# Nanobody substitutions against a Phage-Barnase-EndoU-ColicinE5/D-RelE like nuclease 2 domain-containing protein

Target sequence: MRRLSDYADRDIRLTDERLEHIEQRSEMKGQIDRIEETLQKPDDIRKSEQDEDVFLYYRQYDETRVTEKYLLVVVKIGVDSPFVITAFYTDRIKSGTVVDVE

Starting nanobody sequence (numbered sequentially, like the target): QVQLQESGGGLVQAGGSLRLSCAASGRTYILVNVGWFRQAPGKEREFVAAIRLISGSTYDADSVKGRFAISRDNAKNTVYLQMNSLKPEDTAVYYCAASLRRRISTSESGYAYWGQGTQVTVSS

Predicted structure:
Amino acid sequence: MRRLSDYADRDIRLTDERLEHIEQRSEMKGQIDRIEETLQKPDDIRKSEQDEDVFLYYRQYDETRVTEKYLLVVVKIGVDSPFVITAFYTDRIKSGTVVDVE
Amino acid sequence: QVQLQESGGGLVQAGGSLRLSCAASGRTYILVNVGWFRQAPGKEREFVAAIRLISGSTYDADSVKGRFAISRDNAKNTVYLQMNSLKPEDTAVYYCAASLRRRISTSESGYAYWGQGTQVTVSS
């Protein structure tokens, strides 16, 4: 299990099981450093409309192995210690409540 | 959802001390900063002090510097405001507020969650 940090220095857990699922997408192999960079320096954070404990951290990258340029890291933060649910590249920022972190 | 509950207010003579508490409950892992604001009758709400919950770094308004100290106990999800050398002009309703922002703000617009307030009255 890995422990990553976000913009608030919160401890965000990334389990080996979750990392294995993330890396089933070939473009996500070897991307742990970008996952943590997105947590630490997001361009946009949204609170999910479907689950208020779910936060969507986005960061734009100029070069990816795919056509999508945003890395999305999906995190659960609420009553228990935070953890990464999933991460993947996307060309969409989902609707949701903007979280003002600056 | 996050709830903030202040306690510890009351009546005290000038020169005295009080300790305010702000207990957080609910989705407390989302909170990054906690601050205290106060509002005297007929005045605008003003910043008093704030703390970053993880690092413990603090910021104090000039009007209370050296007299008030903010601290936290993360195990209890509680932030404290120790108020010493109290003056009649410290009389106000004191509000606890919490923020998700990376940086501490001295503006009330920088805070997303608010308590109901606790009255502090300093008699001469």
């Amino acid at each position: 299990m890995r422990r990553l940090s976000d913009y608030a220095d919160r401890d965000i857990r990334l389990t080996d099981e979750r990392l294995e699922h993330i890396e089933q997408r070939s473009e996500m192999k070897g991307q742990i450093d970008r996952i943590e960079e997105t947590l630490q320096k997001p361009d946009d954070i949204r609170k999910s409309e479907q689950d208020e404990d779910v936060f969507l951290y986005y960061r734009q990258y100029d070069e990816t192995r795919v056509t999508e340029k945003y890395l999305l890291v999906v995190v659960k933060i609420g009553v228990d210690s935070p953890f990464v649910i999933t991460a993947f590249y996307t060309d969409r920022i989902k609707s949701g409540t903007v979280v003002d972190v600056e | 959802q996050v709830q903030l509950q202040e306690s510890g207010g009351g009546l005290v003579q000038a020169g005295g001390s009080l300790r305010l508490s702000c207990a957080a409950s609910g989705r407390t892992y989302i909170l990054v900063n906690v601050g205290w604001f106060r509002q005297a009758p007929g005045k605008e709400r003003e910043f008093v002090a704030a703390i970053r919950l993880i690092s413990g770094s603090t910021y104090d308004a000039d009007s209370v510097k050296g007299r008030f100290a903010i601290s936290r106990d993360n195990a209890k999800n509680t932030v404290y405001l120790q108020m010493n050398s109290l003056k009649p002009e410290d009389t106000a309703v004191y509000y606890c507020a919490a923020s998700l922002r990376r940086r501490i703000s001295t503006s009330e617009s920088g805070y997303a969650y608010w308590g109901q307030g606790t009255q502090v009255t300093v008699s001469s």

Every structure here is a prediction, and every binding outcome is calculated from the modelled interface rather than measured.

## The CDR1 and CDR3 loops

The first design, Y29->D/I30->N/L31->Y in CDR1, is far less likely to bind than the starting nanobody, by the model. Originally, binder Y29 lies along the target loop from G78 to P82 and makes backbone hydrogen bonds with target R10 and G78. Binder I30 rests against target F55 and I77, with its own backbone bond to R10, while L31 has no consistent partner. The variant cannot be placed reliably on the target, so its contacts are unknown. Replacing an aromatic ring and a hydrophobic side chain with small polar groups plausibly weakens this patch, but the substitution at 31 could also be responsible.

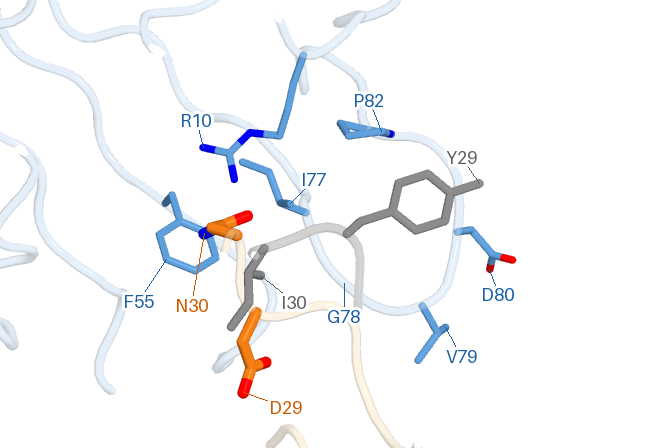
Y29->D and I30->N overlaid on the earlier pose near target R10, F55, I77 and G78, with old side chains in gray, new ones in orange and target residues in blue. Only one of the repeated predictions is pictured each time, with dashes for its possible hydrogen bonds; the text counts only contacts that most of the models share.

R27->Y/L100->N/R101->F, spanning CDR1 and CDR3, is predicted to diminish binding sharply. In the starting nanobody, R27 forms salt bridges with target E52 and D53, and R101 pairs with target D100 while lying against V101 and E102. The backbone of binder L100 hydrogen-bonds to target Y7. Again the model finds no dependable binding position. Removing positive charge opposite both acidic patches is a likely cause, although the three substitutions cannot be judged separately.

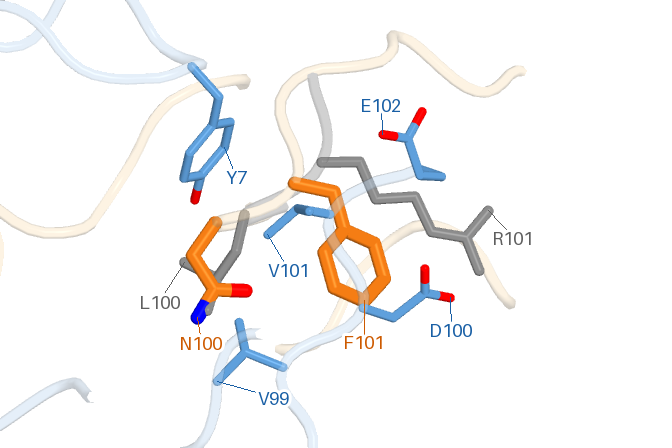
R101->F and L100->N overlaid on the earlier pose beside target Y7 and V99 to E102.

Y29->W alone is computed to be unfavorable. The tryptophan hydrogen-bonds to target D53 and the I77 backbone and covers I77, G78 and V79. However, it gives up the tyrosine's backbone bonds to R10 and G78 and its reach toward D80, S81 and P82. Binder R27 also leaves target G78 and comes near the like-charged K47, while binder I30 separates from target I77. The larger ring appears to fit only by displacing the surrounding loop.

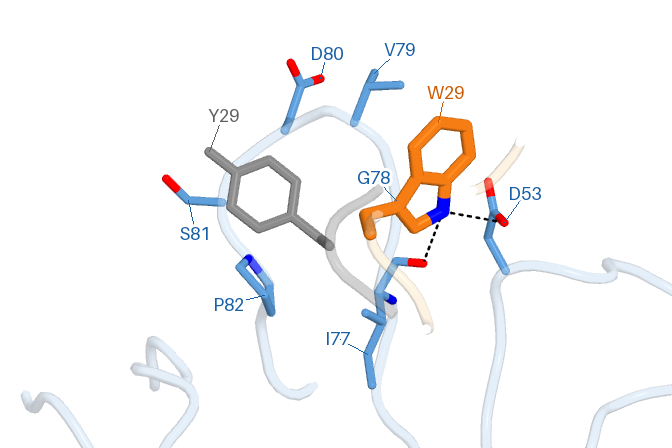
Y29->W with target D53 and the stretch from I77 to P82.

Y29->R is predicted to be harmful. Arginine stays against target G78, V79 and D80 and adds a salt bridge to D80, but the backbone bonds at position 29 disappear, as do the contacts with S81 and P82. Binder R27 and I30 again lose target G78 and I77, respectively. An ion pair at this spot seemingly does not repay the lost fit of the tyrosine and its neighbors. The starting nanobody remains the current lead.

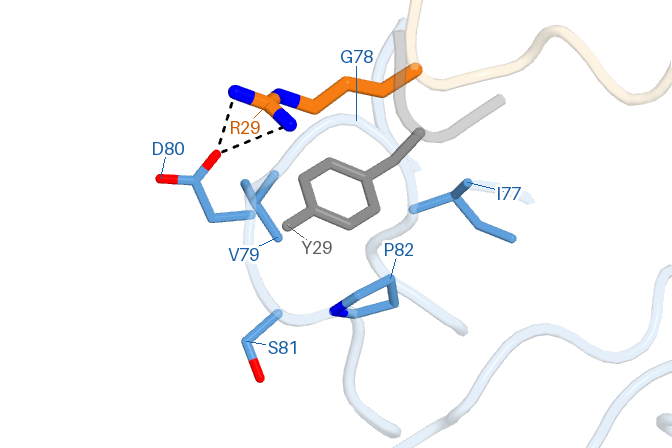
Y29->R beside target residues I77 to P82.

## CDR2 and the target strand at D9 and R10

With S55->K in CDR2, the nanobody is more likely to bind, by the model. The serine has no lasting contact with the target, whereas the longer lysine reaches target D9 and forms a salt bridge. The gain probably comes from offering a complementary charge at a position that had no interaction to lose. This design becomes the current lead.

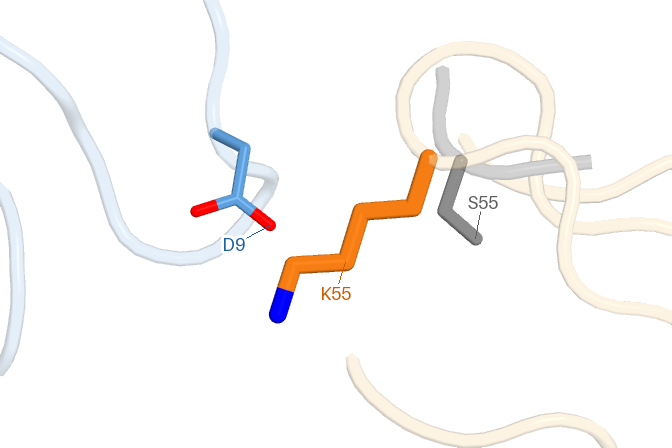
S55->K next to target D9.

I54->Y, added to that design, is predicted to boost binding. Both isoleucine and tyrosine lie against target D9 and R10, so the partners are unchanged. A broad ring with a polar tip may suit these charged side chains better than a branched hydrocarbon does. The improvement comes even though binder K55 loses its salt bridge and close contact with D9, so the contacts alone do not account for it. The current lead now carries Y54 and K55.

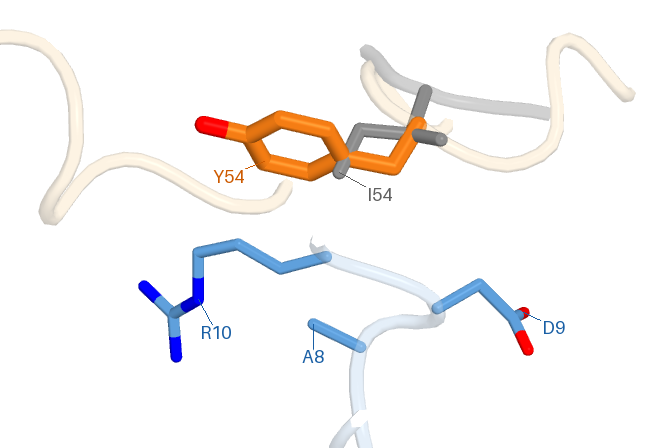
I54->Y with target A8, D9 and R10.

## CDR1 and the target loop around G78

The design Y29->F/N33->T/K55->G is computed to be strongly unfavorable relative to the current lead. Phenylalanine sits against target I77, G78 and V79, without the tyrosine's backbone bonds or its contacts from D80 to P82. Binder I30 loses both its bond to target R10 and its contact with I77, and binder R27 leaves G78, although binder R101 settles closer to target D100. Position 33 has no regular partner before or after, and glycine at 55 removes a lysine that only grazes D9. The visible damage centers on CDR1, but no single substitution can be assigned the blame.

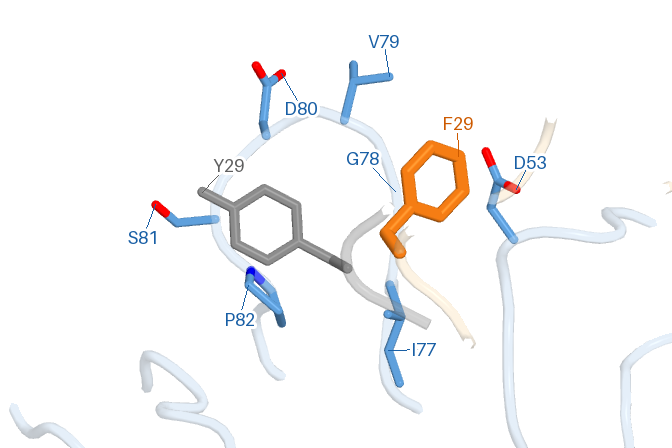
Y29->F beside target D53 and residues I77 to P82.

Y29->W, now in the background containing Y54 and K55, is predicted to diminish binding. Tryptophan again hydrogen-bonds to target D53 and the I77 backbone in place of the tyrosine's backbone bonds. Binder R27 loses target G78, and binder I30 loses I77 and its bond to R10. Closer contacts of binder K55 with target D9 and binder R101 with target D100 do not compensate. The similar result in two backgrounds suggests a local mismatch between the bulkier ring and this site.

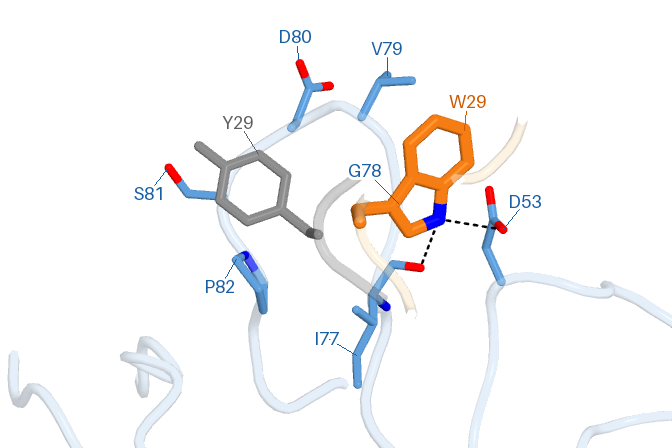
Y29->W with target D53, I77, G78 and the following loop through P82.

G26->Y, at the start of CDR1, is predicted to be harmless, leaving the outlook about the same. The glycine only brushes target G78 and V79, and the tyrosine finds no stable partner. A salt bridge between binder R52 and target D9 drops out with little apparent effect. Added aromatic surface seems to offer nothing when it does not meet the target, and the current lead keeps G26.

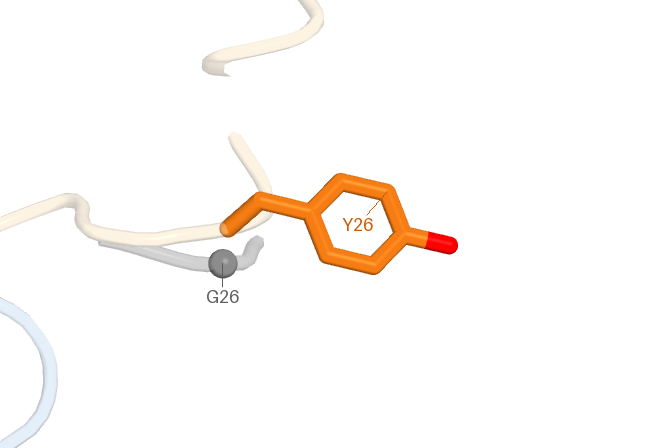
G26->Y, with no target residue near enough to be drawn.

Y29->R/I30->V/Y54->I makes the nanobody much less likely to bind, by the model. Arginine touches target G78 and D80 and hydrogen-bonds to the backbone of V79 and D80, replacing the tyrosine's original bonds. The shorter valine keeps target F55 and the backbone bond to R10 but no longer reaches I77. Isoleucine at 54 still meets D9 and R10. Elsewhere, binder K55 and L100 gain contact with target D9 and V99, while binder R27 loses G78 and binder R102 loses its salt bridge to target E102. Arginine at 29 and isoleucine at 54 each fare worse than tyrosine in single comparisons, so their costs may add up here. The valine's share is unknown.

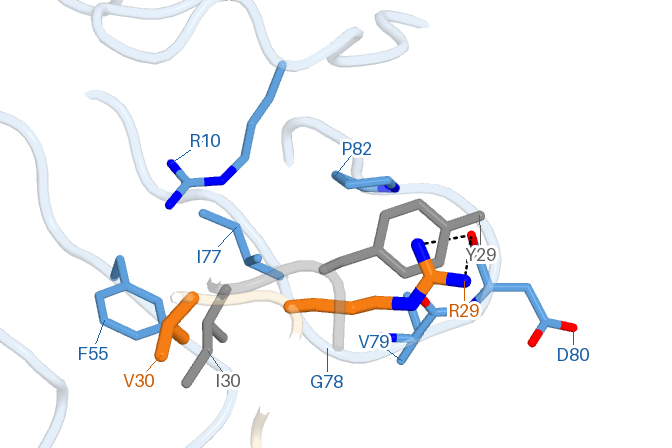
Y29->R and I30->V near target R10, F55, I77 and the loop containing G78 and D80.

## CDR3, the target's acidic tail and the flanking loops

R101->W in CDR3 is predicted to be very harmful. The arginine forms a salt bridge with target D100 and lies along V101 and E102, whereas the tryptophan variant yields no trustworthy complex. A bulky, neutral ring cannot supply the charge that this acidic end of the target appears to favor, and its shape may be a further obstacle.

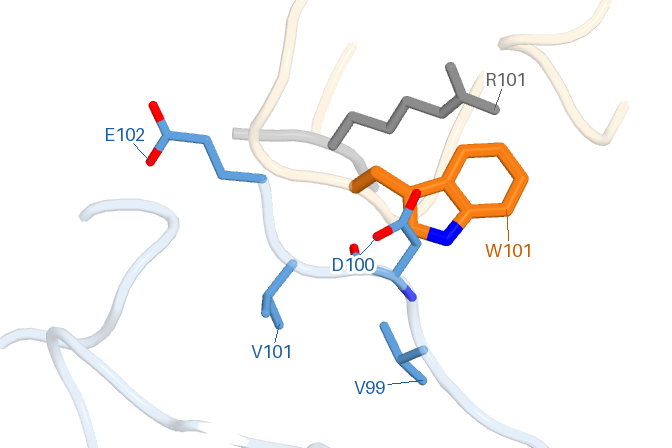
R101->W beside target V99, D100, V101 and E102.

T28->A/S99->D/G110->A, with one substitution in CDR1 and two in CDR3, is computed to be favorable. None of the new residues holds a steady contact with the target, and position 28 gives up a backbone hydrogen bond to target G78. The notable change is at binder Y29, which trades its backbone bonds with R10 and G78 for close contact and a hydrogen bond with target D53. Binder R27 leaves G78 and approaches target K47. The benefit may be indirect, arising from the shape of the loops, and cannot be credited to any one substitution. All three are carried forward in the current lead.

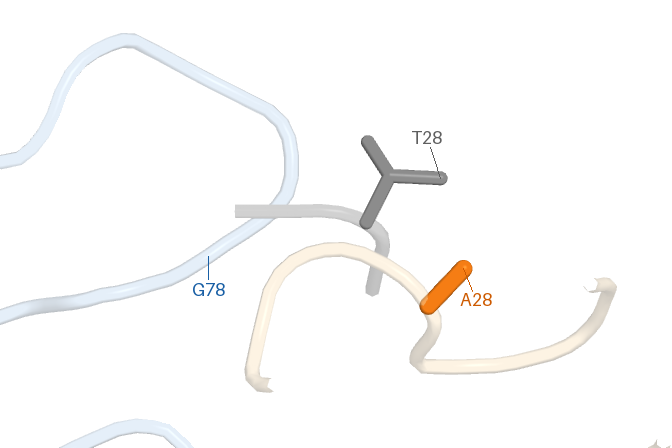
T28->A near target G78.

R101->N is predicted to diminish binding. Asparagine still touches target D100, but it loses the arginine's salt bridge, its contacts with V101 and E102, and its hydrogen bond to the E102 backbone. Neighboring binder R102 also loses its salt bridge with target E102 and its hydrogen bonds to the backbones of P42 and V101. Together with the tryptophan result, this suggests that a long, positive side chain at 101 both matches the acidic tail and helps position the adjacent arginine.

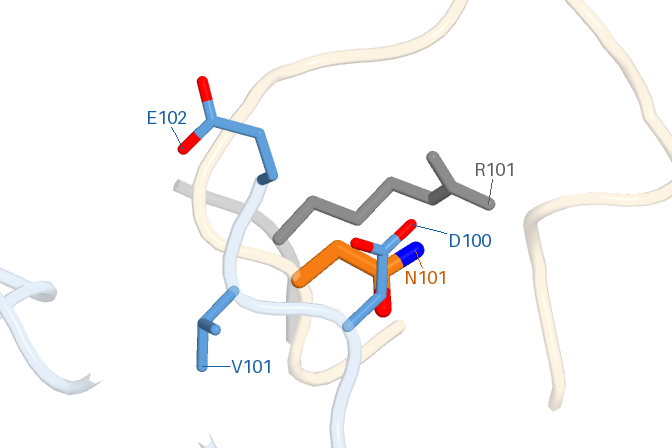
R101->N with target D100, V101 and E102.

## Aromatic side chains in CDR1 and CDR2

Y29->F alone leaves the nanobody less likely to bind than the current lead, by the model. Phenylalanine keeps the same contacts with target D53, I77, G78 and V79, but it lacks the hydroxyl that hydrogen-bonds to D53. This close comparison points to a real role for that hydroxyl in the modelled interface. A hydrogen bond to D53 is evidently not sufficient, however, since tryptophan makes one in earlier backgrounds and still falls short.

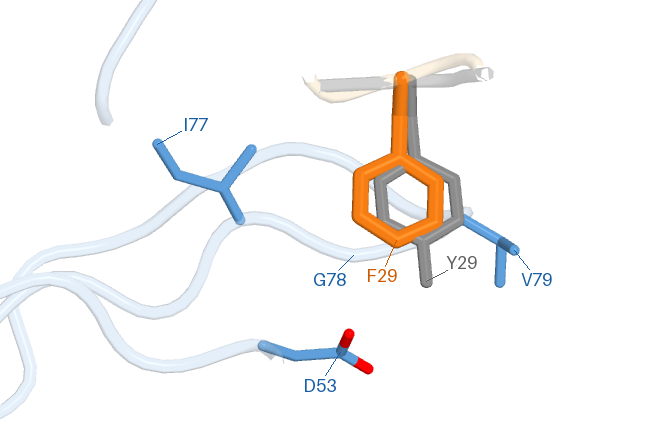
Y29->F with target D53, I77, G78 and V79.

Y54->A in CDR2 is computed to be unfavorable. Alanine retains contact with target D9 but cannot reach R10, and a new contact between binder R52 and target A8 does not make up the difference. Since tyrosine also outperforms isoleucine, which reaches both residues, this site probably rewards a broad ring as well as length.

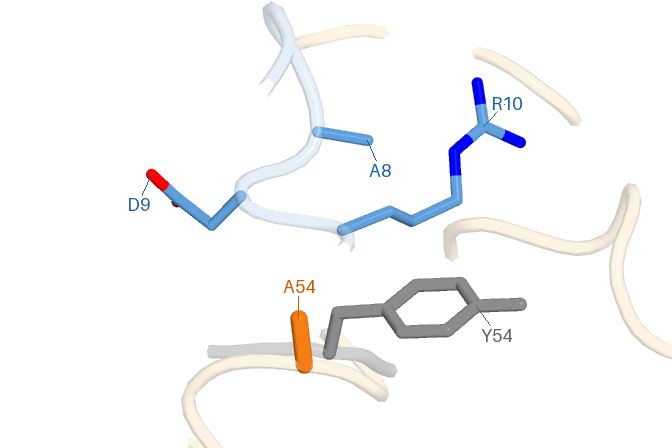
Y54->A beside target A8, D9 and R10.

L31->Y in CDR1 is predicted to diminish binding greatly. Leucine and tyrosine both make only glancing contact with target R10, so the local contacts do not explain the size of the effect. The losses appear in CDR3, where binder R101 separates from target E102 and binder R102 loses its bond to the P42 backbone. Leucine may support the arrangement of the loops in a way that tyrosine cannot. This substitution could also contribute to the poor prediction for the first design.

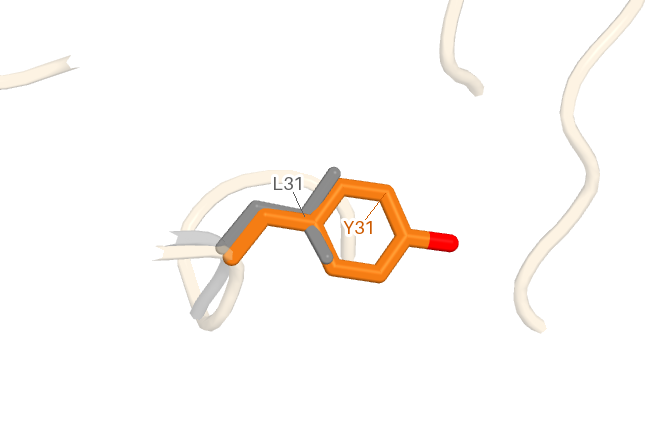
L31->Y, with no target residue within drawing distance.

## The complete interface

The best design overall carries T28->A/I54->Y/S55->K/S99->D/G110->A. By the model, it is far more likely to bind than the starting nanobody, and its interface is predicted with confidence.

Final nanobody sequence: QVQLQESGGGLVQAGGSLRLSCAASGRAYILVNVGWFRQAPGKEREFVAAIRLYKGSTYDADSVKGRFAISRDNAKNTVYLQMNSLKPEDTAVYYCAADLRRRISTSESAYAYWGQGTQVTVSS

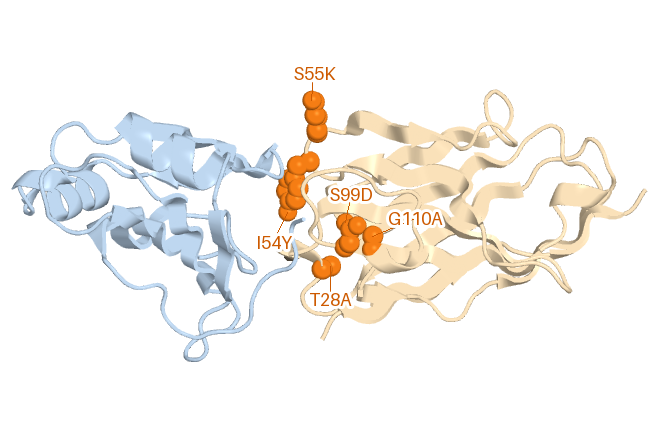
The final complex, with the target in pale blue, the binder in pale orange and side chains that differ from the start as orange spheres.

The predictions favor positive side chains opposite the target's acidic patches. Binder R101 and R102 engage target D100 to E102, with arginine preferred at 101 over both tryptophan and asparagine. Binder R27 pairs with target E52 and D53, though it is never varied alone, and binder R52 and K55 flank target D9. Tyrosine is favored at 29, where its ring covers target I77 to V79 and its hydroxyl reaches D53, and at 54, across target D9 and R10. Hydrophobic binder residues complete the surface, with I30 against target F55, V32 against Y7 and A8, and L100 against V99.

The predictions also favor keeping L31, despite its marginal contact, and retaining A28, D99 and A110 as a group. They argue against neutral replacements for R101, tryptophan, arginine or phenylalanine at 29, a smaller side chain at 54, and tyrosine at 31.